Edits to a minibinder against a bacterial DinB-like protein

The starting design was a 63-residue minibinder with two helices and an acidic tail ending in aromatic residues, modeled against a bacterial DinB-like domain-containing protein. Its first helix laid hydrophobic side chains across the target's helices, with salt bridges at either end. The second helix covered an adjacent nonpolar patch, and the tail made backbone hydrogen bonds.

Target sequence: MGAEEVVSSLVGFPPDDLPRRAFPGKWSAAEVVHHLADSEMISAIRLRRLIAEPRPVIHGYDQEAFATRLRYAGRDIQPALDALRSARATTVQLLRGMSEEEWSAAGWHTEIGLYTAERWLEIYAKHAHAHAEQIRWLRAALKNG

Starting design: MSDDVSGLSREEKIDVLVLFLALLFGLYDEATKNSGNMSKFLRFIKRIFLDDDDFDDDDFFFI

Co-folded model of the target and the binder:
């Protein structure tokens, strides 16, 4: 019963809509995992540059070009998951030891302007909080089955 | 649901980062123990990050 209820709560996602893109510009699930890993590694370097370099310039990047040119759809996701976990672990080591001066360290983001380590944290915590709640809900639904 | 973290301290925001990955990898571990659950895990990832029209992913697109 529980597994069928979880599947039913996902109504609107055809069983055949697995690792292939349904539309141009919409990523497969495998592409999302590779994107998460690359996004994590990029953000980890951005934090480090904010602390270690004076007023770095932070460029946005073309996420669709990364997905296609780095072949997200054709690569095993396990190394991406490993990278995601490890990059976060070492970044947290830095975060927990940062001084007030380091939190105020600033660079310039070519799309959003002034970009501090404080702003970096607010953005990532916001997204992590929203996704953590979604995961808790799904896990509770699975267990009640 | 609101994803407002503005009332959290820095330490609490860092804890949220750690919590998210712990939950994500917990779900992945459950999916790998049950052979049918990997497809559900991948669909879940897609739903959370790409199919939610109300999701603000400024960091997702600005990175």
């Amino acid at each position: 019963m529980g597994a069928e209820e979880v599947v039913s709560s996902l109504v609107g996602f055809p069983p055949d809509d697995l690792p292939r893109r349904a539309f141009p510009g919409k990523w497969s699930a495998a592409e999302v995992v590779h994107h998460l890993a690359d996004s994590e590694m990029i953000s980890a370097i951005r934090l480090r540059r904010l602390i270690a370099e004076p007023r770095p310039v932070i460029h946005g990047y073309d996420q669709e070009a990364f997905a296609t040119r780095l072949r997200y759809a054709g690569r095993d996701i396990q190394p991406a998951l490993d990278a995601l976990r490890s990059a976060r672990a070492t970044t947290v080591q830095l975060l927990r030891g940062m001084s007030e001066e380091e939190w105020s360290a600033a660079g310039w983001h070519t799309e959003i302007g002034l970009y501090t380590a404080e702003r970096w944290l607010e953005i990532y915590a916001k997204h992590a909080h929203a996704h953590a709640e979604q995961i808790r809900w799904l896990r509770a639904a699975l267990k009640n089955g | 649901m609101s994803d407002d973290v503005s009332g959290l301290s820095r330490e609490e925001k860092i804890d949220v980062l750690v919590l998210f990955l712990a939950l994500l990898f917990g779900l992945y571990d459950e999916a790998t123990k049950n052979s049918g659950n990997m497809s559900k895990f991948l669909r879940f990832i897609k739903r959370i990050f790409l199919d939610d029209d109300d999701f603000d992913d400024d960091d997702f697109f600005f990175i």

All structures were computed, and every statement about binding is a prediction from a modeled interface, not a measurement. Each variant was compared with the baseline, the best design up to that point, and its edits were kept only if it ranked higher.

V18Y/I45Y/F61N was computed to be strongly unfavorable. Binder V18 had rested on target V92, I45 on target V32 and V33, and F61 had made a backbone hydrogen bond to target Q63. The variant had no reliable pose, so crowding by the larger tyrosines was only a possible explanation.

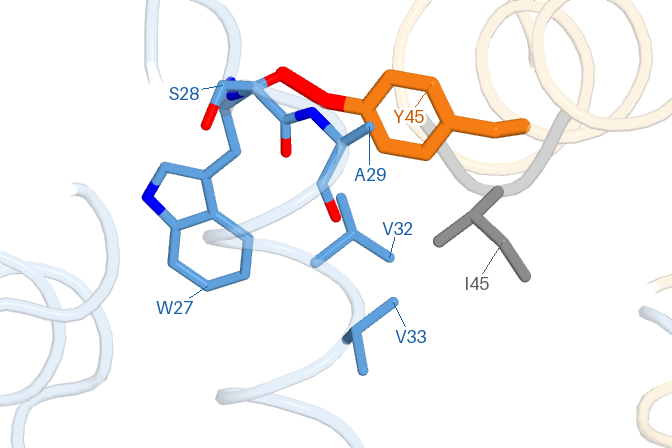
I45Y near target A29, V32 and V33, with the old side chain gray, the new one orange and target residues blue. Here and below, any dashes link polar atoms that lie close in one sampled model; the text goes by what most predictions agree on, which may be fewer bonds.

L27D/K40F/R47Q ranked lower, and its placement was uncertain. Of these binder residues, only L27 had made steady contacts, against target L138 and R139. Aspartate may have been a poor substitute on that greasy surface, despite the nearby arginine.

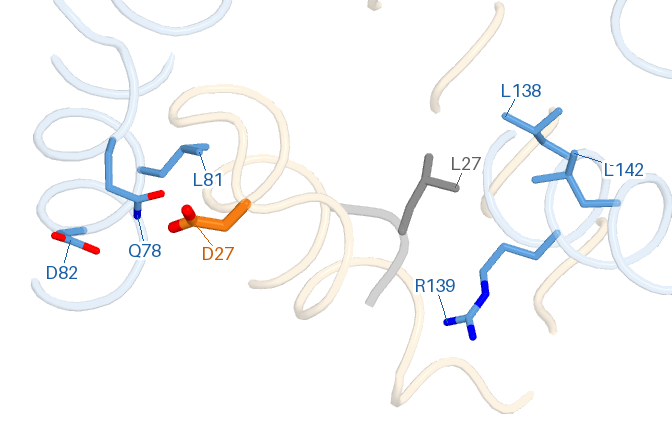
L27D, overlaid on the baseline pose, with target L138, R139 and L142.

E11Q/R43K/L50F left predicted affinity about the same. Binder Q11 lost the salt bridge to target R96, while F50 kept target W27 and exchanged V32 for G25 and K26. Binder position 43 stayed free of steady contacts. The salt bridge appeared dispensable, unless another edit offset its loss.

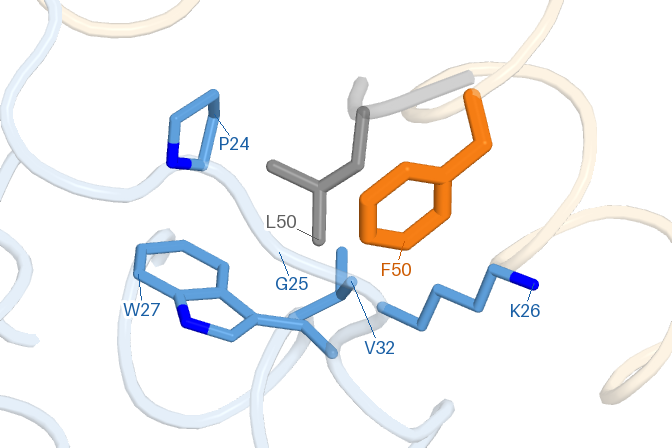
L50F with target G25, K26, W27 and V32.

With I14E/E30D/F60Q, computed binding went down and no dependable pose emerged. Binder I14 had sat among target L95, R96 and L121, where a carboxylate would probably be costly to bury. The other edits shortened the salt-bridge partner of target R139 and removed a ring beside target Q63.

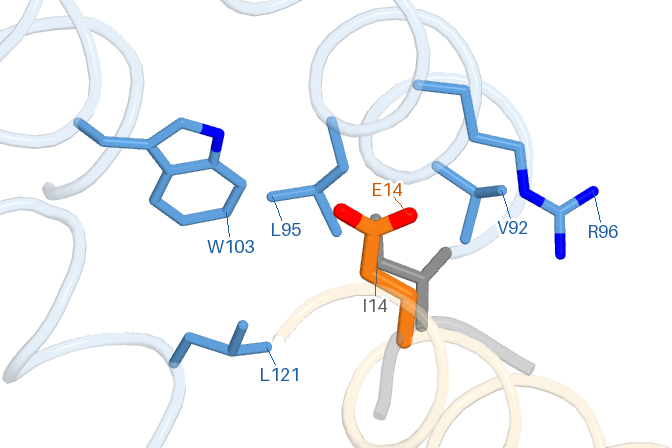
I14E with target L95, R96, W103 and L121.

Y28L/I45T/K46Q ranked level with the baseline. Binder L28 still touched target L81 but lost the hydrogen bond to Q78, and T45 only grazed target V32 and L36. Binder Q46 added a hydrogen bond to the backbone of target W27, possibly balancing these losses.

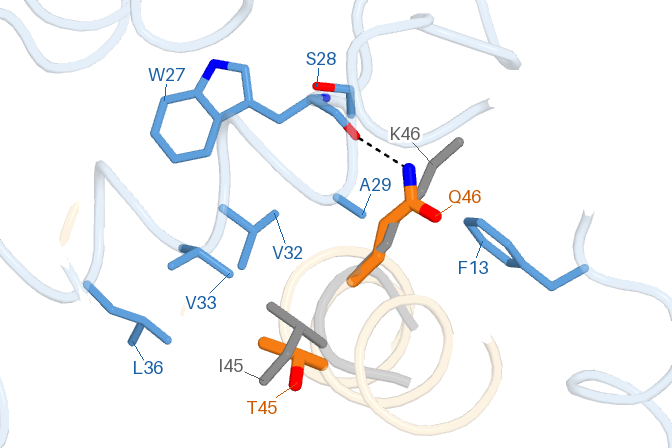
K46Q and I45T with target W27, S28, A29, V32 and L36.

V5H/R10E/I63W came out far behind in the prediction and could not be placed reliably. Binder R10 had paired with target E100 and E118, so reversing its charge plausibly introduced repulsion. The other edits put rings where binder V5 had met target A125, K126 and H129, and where I63 had met target S39.

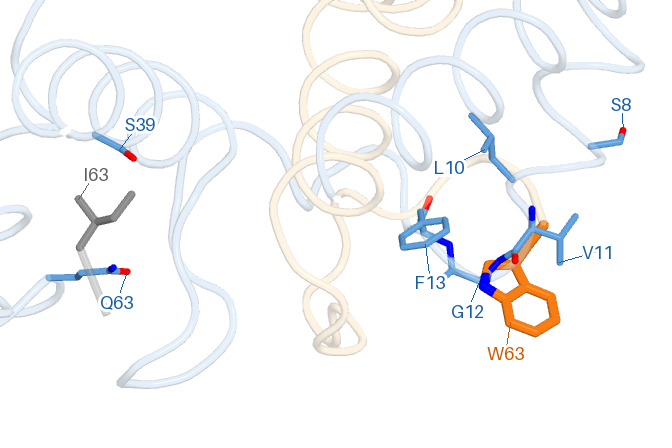
I63W, overlaid on the baseline pose, with target F13, S39 and Q63.

Predicted affinity decreased sharply for L24K/Y28L/I63M, whose pose was unresolved. Y28L had been tolerated earlier, which pointed toward the other edits. Binder L24 had lain at the edge of target L84 and I135, an unpromising setting for a charge, although losing the branched terminal isoleucine could also have mattered.

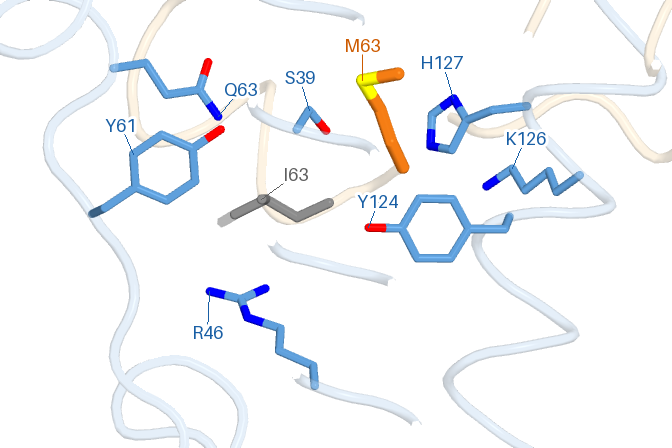
I63M, overlaid on the baseline pose, with target S39, R46 and Q63.

L24V/Y28T/R43M/L50R was computed to be unfavorable and gave no trustworthy pose. It shortened binder side chains facing target L81, L84 and I135, and put a charge where binder L50 had met target W27 and V32. Reduced hydrophobic coverage was a plausible cause.

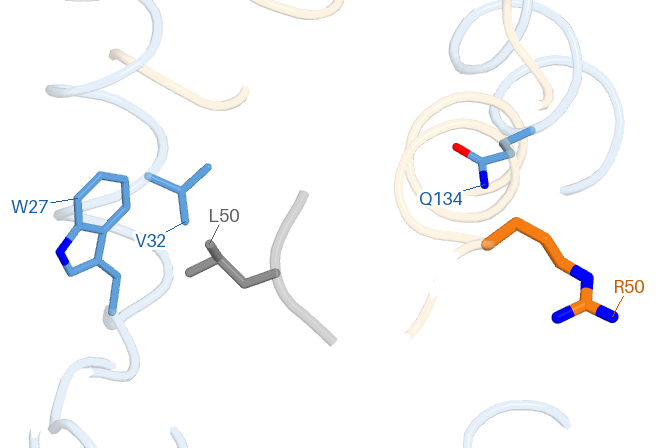
L50R, overlaid on the baseline pose, with target W27, V32 and Q134.

R10W/D59M/F62T ranked far lower, with no convincing placement. Tryptophan could not reproduce the salt bridges of binder R10, and threonine offered much less surface than F62 had presented to target H109, E111 and I112. Both replacements of R10 thus accompanied large predicted losses, though neither was tested alone.

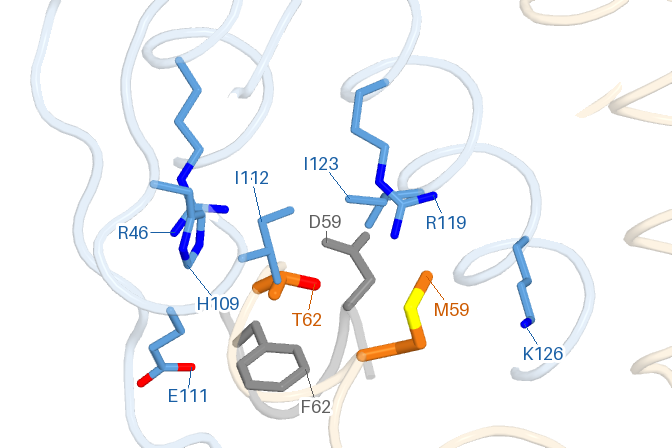
F62T and D59M with target H109, E111, I112 and K126.

Computed binding went down with L23A/Y28E/K46R/I63V, and the pose was again uncertain. Alanine removed most of the binder side chain that had covered target A132, I135 and R136, while glutamate put a charge beside target L81. Either could have loosened the first helix.

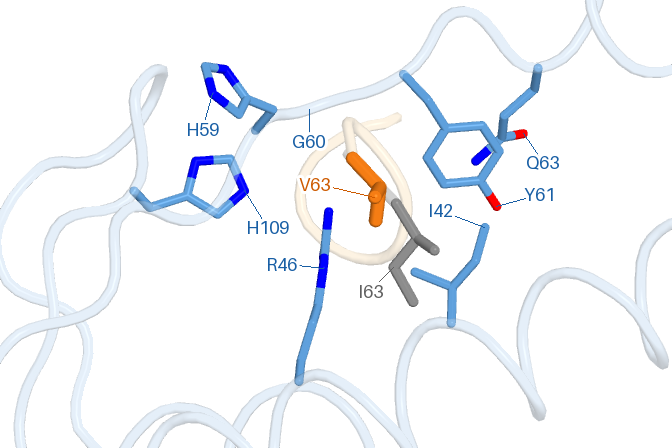
I63V with target R46, Y61, Q63 and H109.

M38I/I45L/D52S/D56S came out ahead in the prediction and became the baseline. Binder I38 reached target I77, where methionine had made no steady contact, and binder F41 settled against target L81. Binder L45 touched the target only lightly, and S56 gave up the salt bridge to target K126. The new hydrophobic packing may have outweighed these losses.

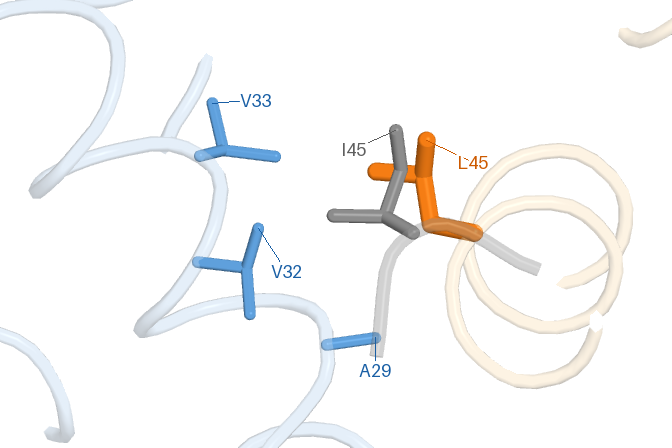
I45L with target A29, V32 and V33.

F20L/R43V/F55H ranked lower, and the binder shifted on the target. Binder F20 had spanned target L36, A128, H131, A132 and I135, whereas leucine missed L36 and I135, suggesting that this site suited a large ring. Binder positions 43 and 55 lost their contacts, and I38 and F41 left target I77 and L81.

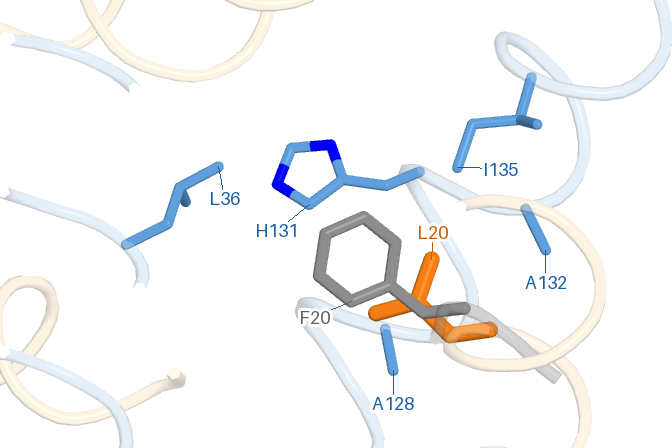
F20L with target L36, A128, H131, A132 and I135.

Predicted affinity increased with F44Q/I48A/D53P, which was carried forward. The edited residues hardly explained this: binder Q44 only brushed target L138 and L142, A48 kept L138 but lost Q134 and I135, and P53 skimmed target W137. Less bulk may have let their neighbors approach, since binder R47 gained target W137, F49 gained target I135, and D59 formed a backbone hydrogen bond to target H127.

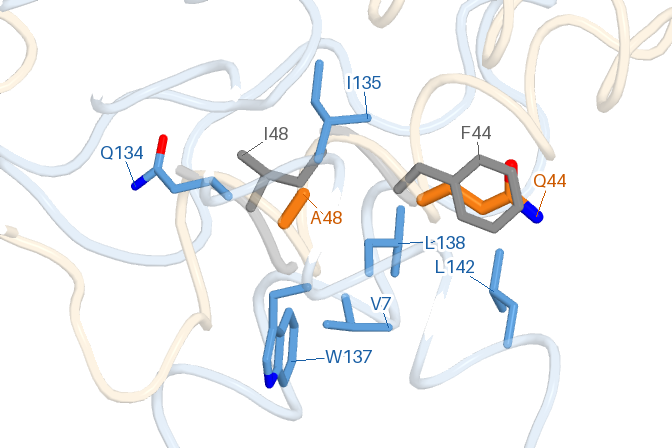
I48A and F44Q with target Q134, I135, W137, L138 and L142.

K13T/L17I/S39A was computed to be highly unfavorable. Binder T13 kept target L121 but lost A125 and the salt bridge to E122. Binder I17 retained the backbone hydrogen bond to target R88 but no longer reached W120, and A39 lost only a marginal contact. Side chains branched close to the backbone probably reached less far here and suited the helix less well.

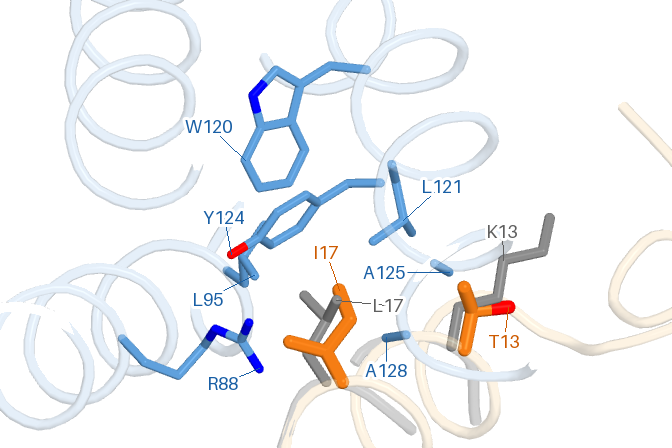
L17I and K13T with target R88, W120, L121, Y124 and A125.

D15G/F41D/P53G/D59P came out well behind in the prediction, without a credible pose. Glycine removed the side chain pairing binder D15 with target R96, and aspartate replaced the F41 ring on target I77 and L81. Proline, lacking an amide hydrogen, may also have disrupted the backbone bonds from binder D59 to target H127 and H131.

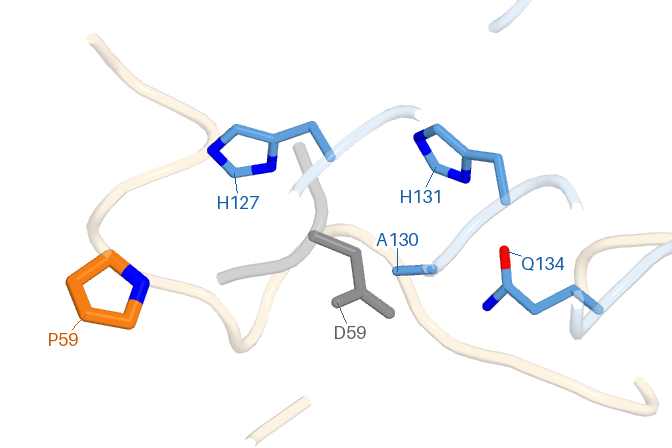
D59P, overlaid on the baseline pose, with target H127, A130, H131 and Q134.

With D15N/L23I/F25L/L50F, predicted affinity decreased. Binder N15 reduced the salt bridge with target R96 to a hydrogen bond, I23 traded target A132 for R136, and L25 lost target L84. Binder F50 kept only target V32, losing S28, A29 and a backbone bond to K26. L50F had appeared in a neutral variant on the earlier baseline, so the cost may have lain elsewhere or depended on context.

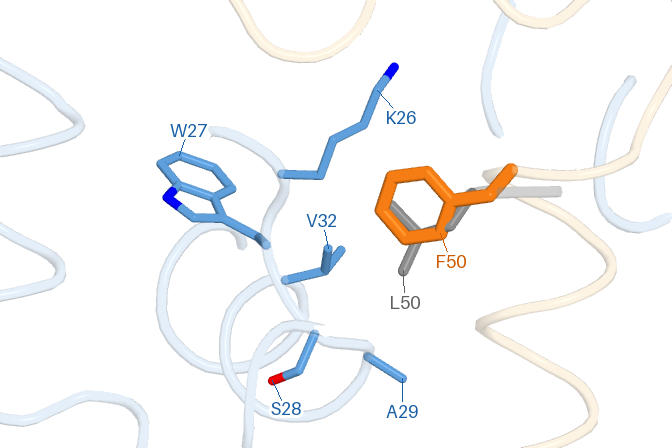
L50F with target K26, S28, A29 and V32.

L21V/D57E/F61Y ranked higher and became the baseline. Binder V21 kept target R88 but lost L84. The longer E57 reached target P24, as did binder F55, and Y61 exchanged packing on target Q63 for a backbone hydrogen bond to H127. A better-seated tail was a plausible explanation, though the new bond did not involve the tyrosine hydroxyl.

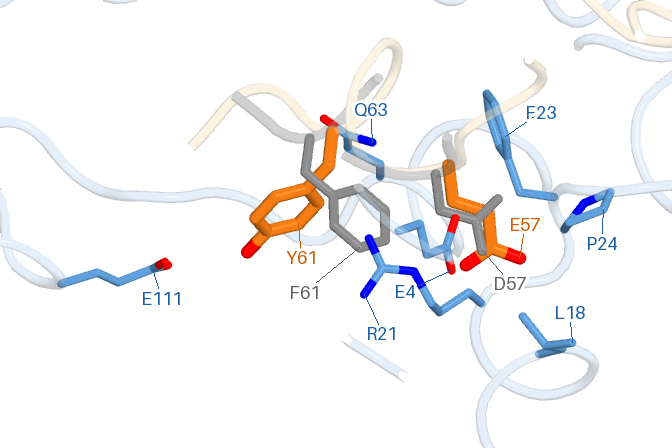
F61Y and D57E with target F23, P24, Q63 and E111.

This design was the best overall, ranking far above the start with a confidently predicted interface. It carried L21V/M38I/F44Q/I45L/I48A/D52S/D53P/D56S/D57E/F61Y.

Final design: MSDDVSGLSREEKIDVLVLFVALLFGLYDEATKNSGNISKFLRQLKRAFLDSPDFSEDDFYFI

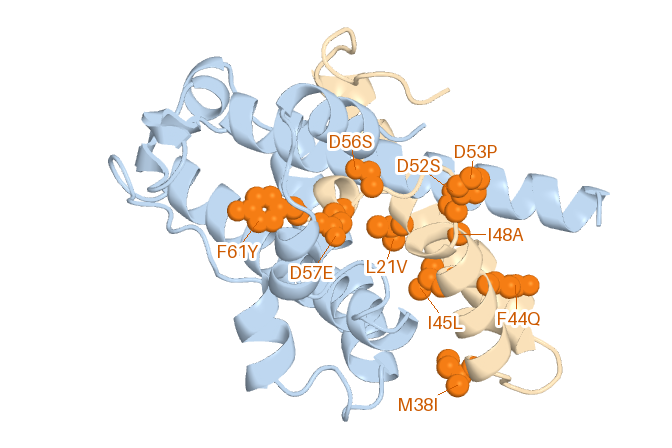
The whole final complex, with the target pale blue, the binder pale orange and side chains that differ from the start as orange spheres.

Because edits always came in groups, preferences at single positions remained inferences. The predictions favored a hydrophobic face on the binder's first helix: I14 against target L95 and L121, L17 reaching target W120, the F20 ring against target H131 and I135, and L23, L24, F25 and L27 covering target L81, A132, I135 and L138. Complementary charges flanked this face, with binder R10 at target E100 and E118, D15 at target R96, and the long K13 beside target L121 and E122.

On the second helix, the predictions favored hydrophobic binder residues 38 and 41 at target I77, and less bulk at 44 and 48, with F49 reaching target I135. In the tail they favored aromatic residues at 60 to 62, isoleucine at 63, and a backbone able to hydrogen bond with target H35, R46, Q63, H127 and H131. They argued for avoiding new charges on hydrophobic contacts, loss of the positive charge at binder position 10, shorter reach at 13, 17 and 20, and proline at 59.